Client: What surface does this antibody Fv cover on its target, a plasmid stabilization system protein from the Microgenomates group?

The target sequence: MSEIDEPIYHVFFTKTSHKQYQKLDKLTQKKVDKAILRLQESPNQPNTERLVGHPEAGYRYRIGNYRMLFDIYPDNEIYILHIWPRGKDYKK

The starting Fv: VH: QVQLVESGGGVVQPGRSLRLSCAASGFTFRKYVMHWVRQAPGKGLEWVAVIMSYDKFKYYADSVKGRFTISRDNSKNTLYLQMNSLRAEDTAVYYCARNYLRSSIFYHAFDIWGQGTMVTVSS VL: DIQMTQSPSTLSASVGDRVTITCRASQSIDNYLAWYQQKPGKAPKLLIYKASNLQSGVPLRFSGSGSGTEFTLTISSLQPDDFATYYCQQSDFDSTFGQGTKVEIK

The two are predicted to dock like this:
Amino acid sequence: MSEIDEPIYHVFFTKTSHKQYQKLDKLTQKKVDKAILRLQESPNQPNTERLVGHPEAGYRYRIGNYRMLFDIYPDNEIYILHIWPRGKDYKK
Amino acid sequence: QVQLVESGGGVVQPGRSLRLSCAASGFTFRKYVMHWVRQAPGKGLEWVAVIMSYDKFKYYADSVKGRFTISRDNSKNTLYLQMNSLRAEDTAVYYCARNYLRSSIFYHAFDIWGQGTMVTVSS
Amino acid sequence: DIQMTQSPSTLSASVGDRVTITCRASQSIDNYLAWYQQKPGKAPKLLIYKASNLQSGVPLRFSGSGSGTEFTLTISSLQPDDFATYYCQQSDFDSTFGQGTKVEIK
């Protein structure tokens, strides 16, 4: 079976971020789903910010009033570590 | 041929350790989420542990947490289960299992299973 | 922690019978449910994923339905090859299996 439509980046949830996603309302879940589709193309998105020295993650994706924290791993793999309301994530 | 082959089972006394191995072939191992599932003699299936594509992301059933360690070596296409402080209730056939879709966000179904390796913990 | 309860635990049936096995989740799991068949001495075999999707190579007499907390596996016309134990599985992150349903010859 051909994997011609395999995404460029593979996006995974952790147990923590999966639970955080499940607690979101359906509208916000749809916004997160769209963000994941964009990250499957590339982590270099207008909404992506690199976080230097941040203890929780290397990158942040802005989704309205939420922030999706993620790390990038070799072989085009992205792990969603947290999905937090704006102002919860640490800037340092 | 997509195949998983477990090894390392045996008979051990309570409190001892064993390391199970699962050799994978016929697919791109490093791209798949992998699991261990066990089945006590005459009993049902019990999920044991999951490891994501990277060794950092691993999770365990409460019954084994702190005693078992799942790991993988992607260069050798091999999954491992280190079982410490073994108890009689750990007696089971241990299966390694491949996650059905490597890129599924929420779907952990097991489409490829090994034949299993028997671990017996008795005095 | 989601518990999966199957019924019945054992089912006696004849070739040609319609067989229905049910699985209940202690809380909603949407459609993240899988069904497996296992024969003695063999590893389980995936039959159904996402509650209703038939795995490639599985006979069309098998079907799955349900969502939320109630799920069924149906075998429309039981065949000799179908005498086995069947497990449902909550196929979310922390996977949980039902206790199994043994389908025996009547």
């Amino acid at each position: 079976m051909s994997e011609i439509d395999e995404p460029i980046y593979h996006v995974f949830f952790t147990k923590t971020s999966h639970k955080q996603y499940q607690k979101l309302d359906k509208l916000t879940q749809k916004k997160v789903d769209k963000a994941i589709l964009r990250l499957q193309e590339s982590p270099n998105q207008p909404n992506t910010e690199r976080l230097v020295g941040h203890p929780e993650a290397g990158y942040r994706y802005r989704i309205g009033n939420y922030r999706m924290l993620f790390d990038i791993y070799p072989d085009n793999e992205i792990y969603i570590l947290h999905i937090w309301p704006r102002g919860k994530d640490y800037k340092k | 041929q997509v195949q998983l082959v477990e090894s390392g089972g045996g008979v051990v006394q309570p409190g001892r350790s064993l390391r199970l191995s699962c050799a994978a072939s016929g697919f791109t191992f490093r791209k798949y989420v992998m699991h261990w599932v066990r089945q006590a003699p005459g009993k049902g299936l019990e999920w044991v542990a999951v490891i994501m594509s990277y060794d950092k992301f691993k999770y365990y059933a409460d019954s084994v947490k702190g005693r078992f360690t799942i790991s993988r070596d992607n260069s050798k296409n091999t999954l491992y289960l280190q079982m410490n402080s073994l108890r009689a209730e750990d007696t089971a056939v241990y299966y390694c299992a491949r996650n059905y879709l490597r890129s599924s966000i929420f779907y952990h179904a097991f489409d490829i299973w090994g034949q299993g390796t028997m671990v017996t913990v008795s005095s | 922690d989601i518990q999966m309860t199957q019924s019945p635990s054992t089912l006696s049936a004849s070739v040609g019978d319609r067989v229905t096995i049910t699985c209940r989740a202690s809380q909603s799991i949407d459609n993240y449910l899988a069904w497996y068949q296992q024969k003695p001495g063999k590893a389980p075999k995936l039959l159904i994923y996402k509650a209703s999707n038939l795995q490639s190579g599985v006979p069309l007499r098998f079907s799955g339905s349900g969502s939320g907390t109630e799920f069924t596996l149906t075998i429309s016309s039981l065949q000799p090859d179908d005498f086995a134990t069947y497990y449902c599985q909550q196929s979310d992150f922390d996977s949980t299996f039902g206790q199994g349903t043994k389908v025996e010859i009547k």

Consultant: It covers strands bearing F12, F13, Y73 and Y79, a helix carrying K15 and H18, and an acidic patch around D75 and E77. These unprefixed residues are the target's, while H: and L: mark the binder's heavy and light chains, each numbered sequentially. None of these binders has been made or tested, so structures and outcomes alike are predictions.

Client: The first candidate combines H:F57S, H:I105L and L:F93G. H:F57 rests against T14, Y73, Y79 and L81, H:I105 against F13 and I36, and L:F93 against T14, K15 and H18. Would this be a step backward?

Consultant: Yes, predicted binding worsens. No reliable pose emerges. Losing two aromatic rings is a plausible cause, though no single substitution can be blamed. The starting design remains our template, the best so far.

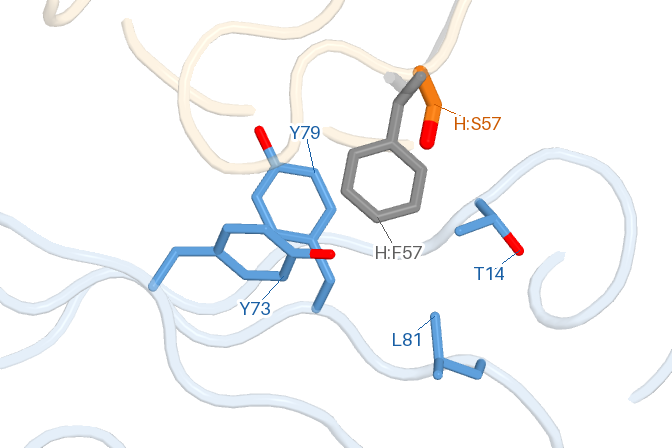
H:F57S is overlaid on the template's pose near T14, Y73, Y79 and L81, with the old side chain gray, the new one orange and target residues blue. Only one of the repeated predictions is pictured each time, with dashes for its possible hydrogen bonds; a bond that most other predictions lack is treated as absent in the text.

Client: Next come H:S53N, H:Y54E and H:Y107E. H:S53 hydrogen-bonds to E77 and, through its backbone, to Y79. H:Y54 touches Y73, P74 and E77 and bonds to the P74 backbone, while H:Y107 has no lasting contact. Does the set favour or disfavour binding?

Consultant: It favours binding in the prediction and becomes the template. H:N53 keeps both bonds and adds packing against F12 and E77. H:E54 lies against Y73 and Y79, its backbone bonding to Y79, and H:E107 stays unengaged. Elsewhere, H:S103 gains contact with H10, and L:D94 loses its salt bridge to K15. The new packing may outweigh the like charges of H:E54 and E77, but the credit is inseparable.

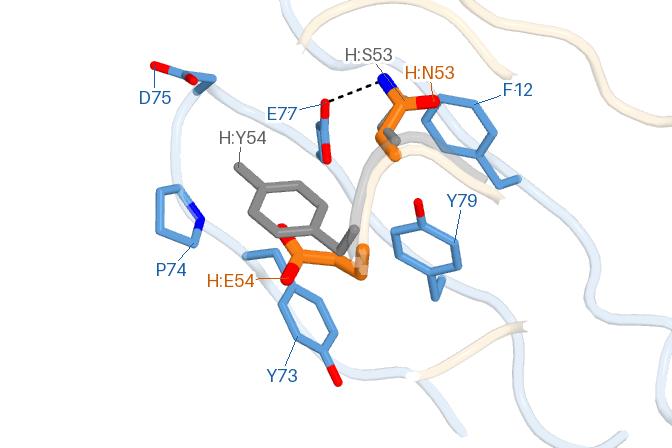
H:Y54E and H:S53N appear with F12, Y73, P74, D75, E77 and Y79.

Client: Is binding impaired by H:N53T, given the asparagine's contacts with F12, E77 and Y79?

Consultant: Not at all; it's predicted to be enhanced. Threonine keeps the F12 packing and both hydrogen bonds, and its hydroxyl adds a bond to Y79, which probably explains the gain. It joins the template.

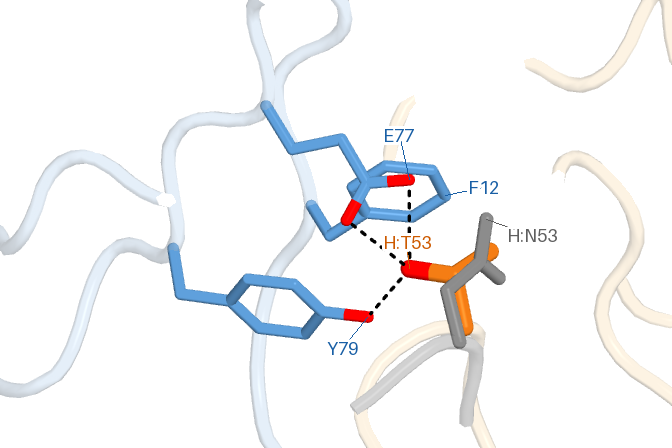
H:N53T is shown with F12, E77 and Y79.

Client: Take H:T53R, H:F57S and H:I105V together. They replace that threonine, the ring against T14, Y73, Y79 and L81, and the isoleucine on F13 and I36. Would this bind weaker than the template, or stronger?

Consultant: Much weaker, by prediction. Without a dependable pose, there are no new contacts to describe. Arginine may be too bulky and serine too small, but their effects are mixed with valine's.

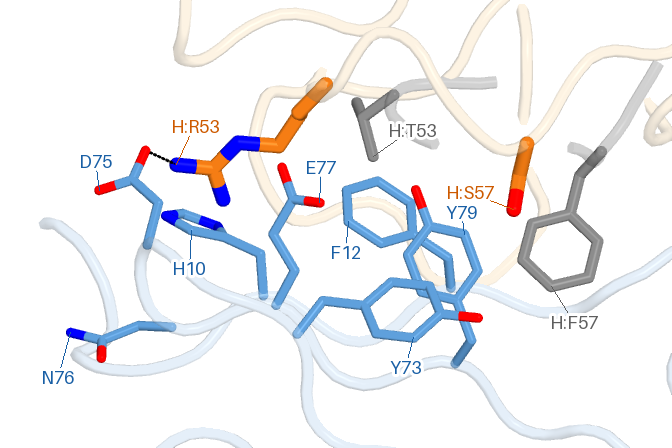
H:T53R and H:F57S appear among H10, F12, Y73, D75, E77 and Y79.

Client: H:T53I alone removes the hydroxyl that bonds to E77 and Y79. Would that be a step backward?

Consultant: Yes, modelled binding worsens. Isoleucine touches F12 and E77 and keeps the backbone bond to Y79. H:K56 gains a bond to Y73, while H:V33 leaves F12. Both residues are beta-branched, so the missing side-chain hydrogen bonds seem the likely cost.

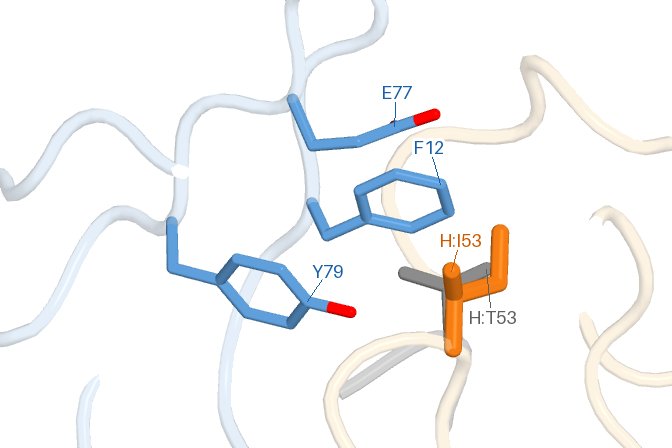
H:T53I is drawn beside F12, E77 and Y79.

Client: H:F57V shrinks the side chain lying against T14, Y73, Y79 and L81. Does it favour or disfavour binding?

Consultant: It strongly disfavours predicted binding, and the complex has no trustworthy pose. Valine is hydrophobic too, but presumably cannot span the surface that the ring covers.

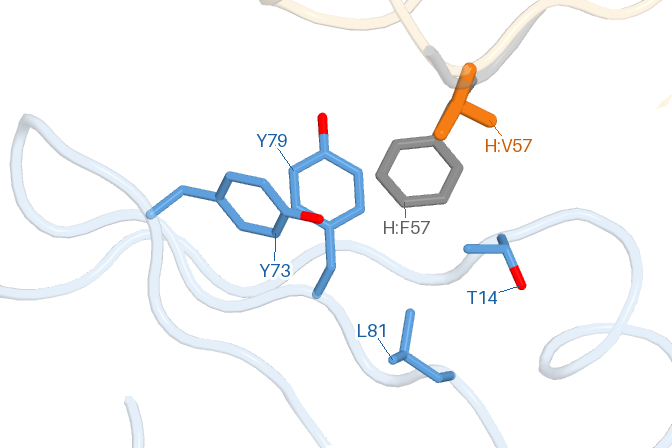
H:F57V is overlaid on the template's pose beside T14, Y73, Y79 and L81.

Client: In CDR-L3, L:F93 now touches F13, T14, K15 and H18. Is binding impaired by L:F93E?

Consultant: Yes, severely impaired in the prediction, with no convincing pose. Glutamate might seem a partner for K15, but this patch apparently needs a broad nonpolar face more than a charge.

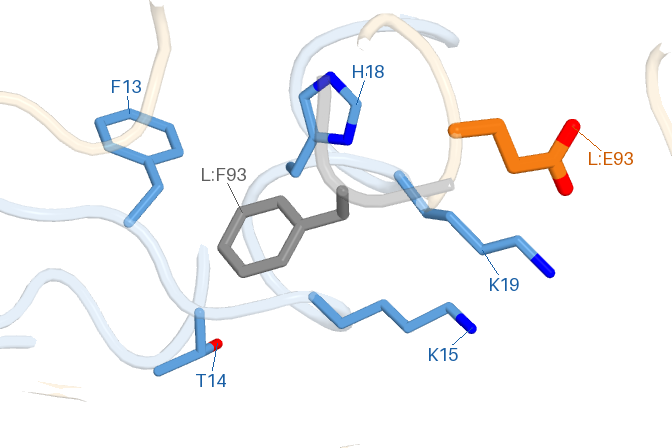
L:F93E is overlaid on the template's pose with F13, T14, K15, H18 and K19.

Client: Consider H:E54M, H:K56F and L:D92Q. H:E54 contacts Y73 and Y79 near E77, H:K56 grazes Y73, and L:D92 leans on H18. Weaker than the template, or stronger?

Consultant: Probably neither; predicted binding is roughly equal, so the template stays. H:M54 still touches both tyrosines, shedding the like charge but also the backbone bond to Y79. H:F56 finds no stable partner, and L:Q92 keeps H18 while bonding to Q22. Gains and losses may cancel.

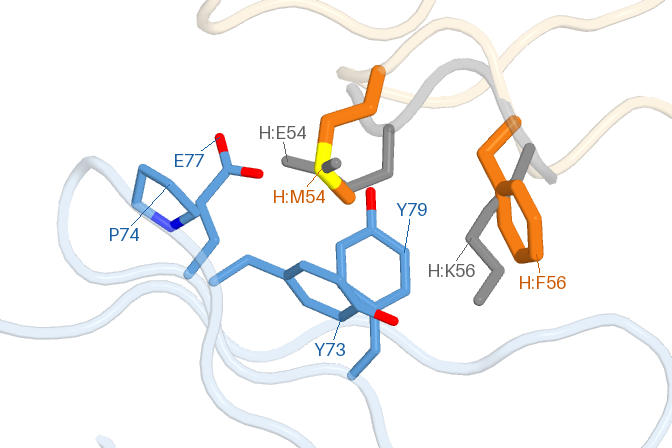
H:E54M and H:K56F are shown with Y73, P74, E77 and Y79.

Client: In CDR-H1, H:Y32 hydrogen-bonds to E3. Would H:Y32E be a step backward?

Consultant: No, the prediction is more like standing still. Glutamate makes no lasting contact, which suggests that the E3 bond contributes little. The template keeps tyrosine.

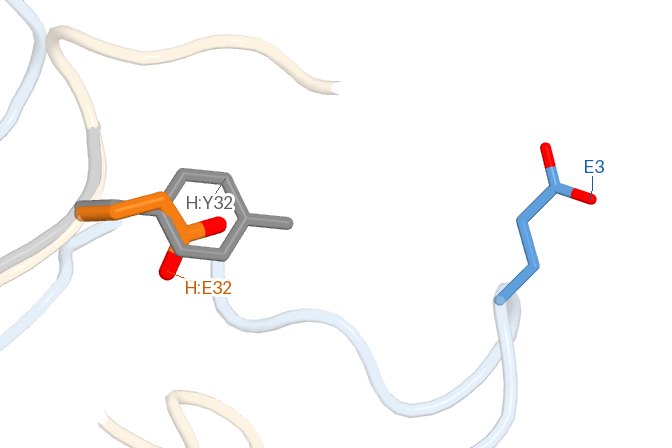
H:Y32E is shown with E3.

Client: Its neighbour H:K31 forms a salt bridge with E6. Does H:K31Y favour or disfavour binding?

Consultant: It favours computed binding and is carried forward. Tyrosine settles against D75, H:R102 bonds to the D75 backbone, and H:K56 bonds to Y73. Together these seem to outweigh both the lost bridge and the approach of H:K65 to the similarly charged K15.

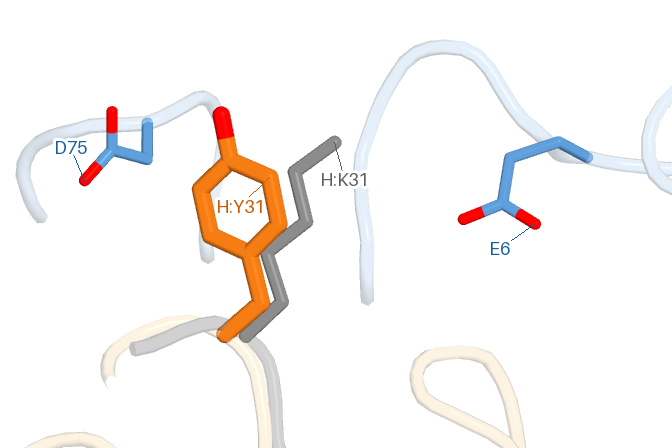
H:K31Y appears with E6 and D75.

Client: Is binding impaired by H:Y31D, which replaces that ring against D75?

Consultant: Yes, it's predicted to be badly impaired. Aspartate holds no contact and the pose shifts. The H:R30 salt bridge to D75 disappears, as do the bonds from H:R102 to the D75 backbone and from L:D92 to H18. Repulsion from the acidic patch probably compounds the lost packing.

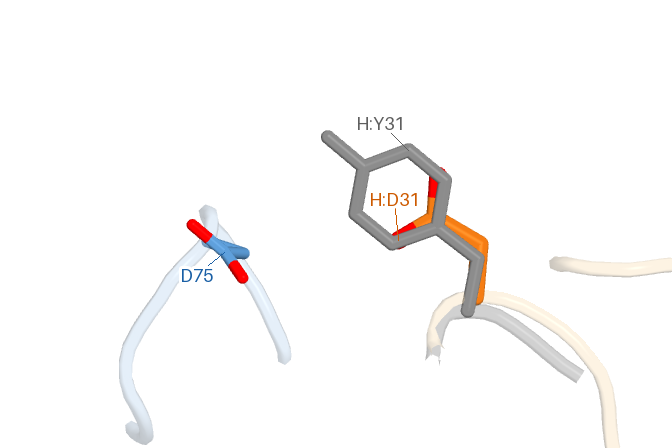
H:Y31D is drawn with D75.

Client: H:F57N puts an amide where the ring meets T14, Y73, Y79 and L81. Would this candidate bind weaker or stronger?

Consultant: Far weaker is the expectation, and no credible pose emerges. Like valine, asparagine probably lacks the large, flat surface needed against the two tyrosines and the leucine.

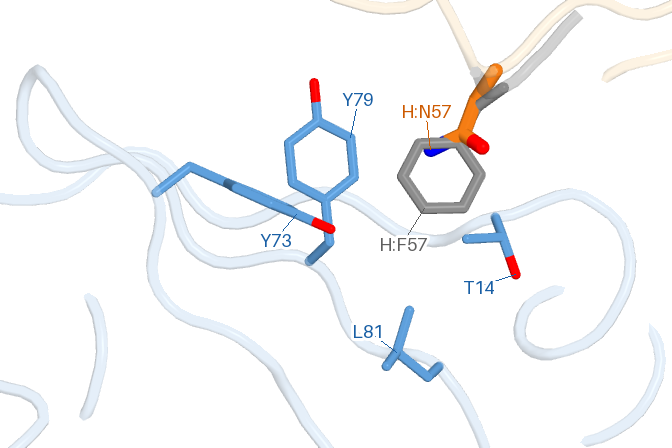
H:F57N appears with T14, Y73, Y79 and L81.

Client: H:D55 lies in CDR-H2 without a regular partner on the target. Would H:D55E be a step backward?

Consultant: No, modelled binding stands about still, and the template is unchanged. Glutamate finds no partner either, so lengthening the acid presumably matters little.

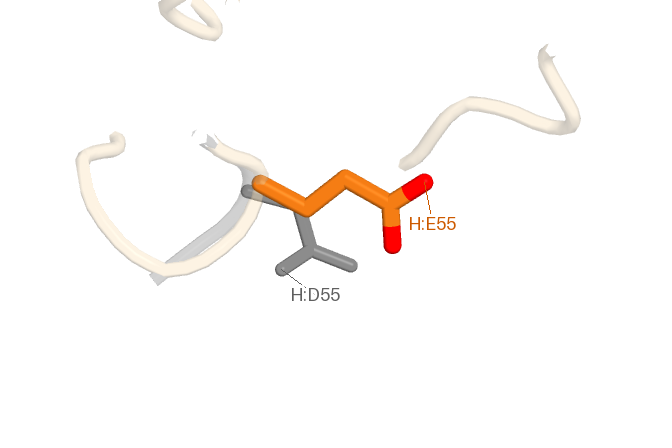
H:D55E is shown with no target residue near enough to draw.

Client: L:F93Y adds a hydroxyl to the ring on T14, K15 and H18. Does that favour or disfavour binding?

Consultant: It disfavours predicted binding. Yet tyrosine keeps those contacts and bonds to the F13 backbone, while L:D94 regains its K15 bridge and H:S103 touches H10. The contacts don't explain the loss.

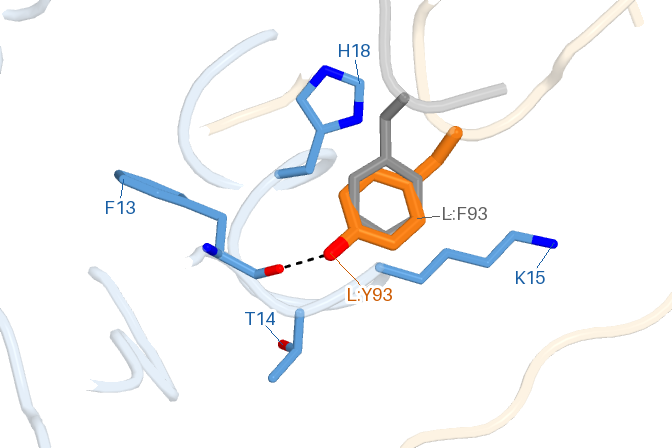
L:F93Y is drawn with F13, T14, K15 and H18.

Client: Now take H:T53S, H:I105L and L:Y49L. H:T53 touches F12 and bonds to E77 and Y79. H:I105 contacts F13 and I36 and pairs backbones with F13, while the framework's L:Y49 has no steady partner. Is binding impaired?

Consultant: Yes, heavily impaired in the prediction. H:S53 keeps its side-chain bonds but loses F12 and the backbone bond to Y79. H:L105 retains the isoleucine's contacts and adds V11, H:S103 touches H10, and L:L49 remains unengaged. Threonine's missing methyl may matter, but either other substitution could contribute.

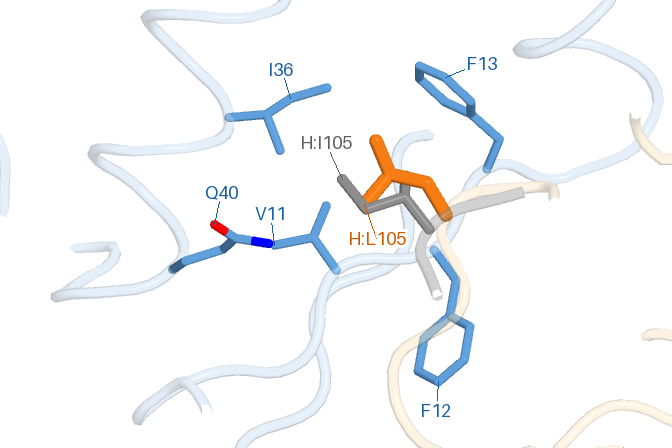
H:I105L appears with V11, F12, F13, I36 and Q40.

Client: Which design is best overall?

Consultant: The template carrying H:K31Y, H:S53T, H:Y54E and H:Y107E. It is predicted to bind far better than the start, with a confidently modelled interface.

Its sequence: VH: QVQLVESGGGVVQPGRSLRLSCAASGFTFRYYVMHWVRQAPGKGLEWVAVIMTEDKFKYYADSVKGRFTISRDNSKNTLYLQMNSLRAEDTAVYYCARNYLRSSIFEHAFDIWGQGTMVTVSS VL: DIQMTQSPSTLSASVGDRVTITCRASQSIDNYLAWYQQKPGKAPKLLIYKASNLQSGVPLRFSGSGSGTEFTLTISSLQPDDFATYYCQQSDFDSTFGQGTKVEIK

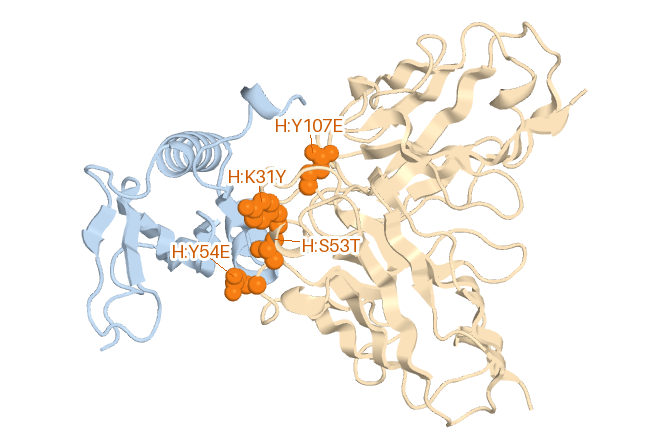
The whole final complex has the target in pale blue and the binder in pale orange, with side chains that differ from the start as orange spheres.

Client: So what does this target want from a binder?

Consultant: The predictions favour phenylalanine at H:57, against Y73, Y79 and L81, and at L:93, against T14, K15 and H18. At H:53 they prefer threonine, the only residue tried that both touches F12 and bonds through its side chain to E77 and Y79. At H:31 they prefer tyrosine against D75. In CDR-H3, the hydrophobic H:I105 and H:F106 cover F13, although no candidate isolates their worth. H:32 and H:55 tolerate glutamate, and H:54, H:56 and L:92 tolerate one joint change. The predictions argue against smaller side chains at H:57, an acid or even an added hydroxyl at L:93, a purely nonpolar residue at H:53, and aspartate at H:31 beside the acidic patch.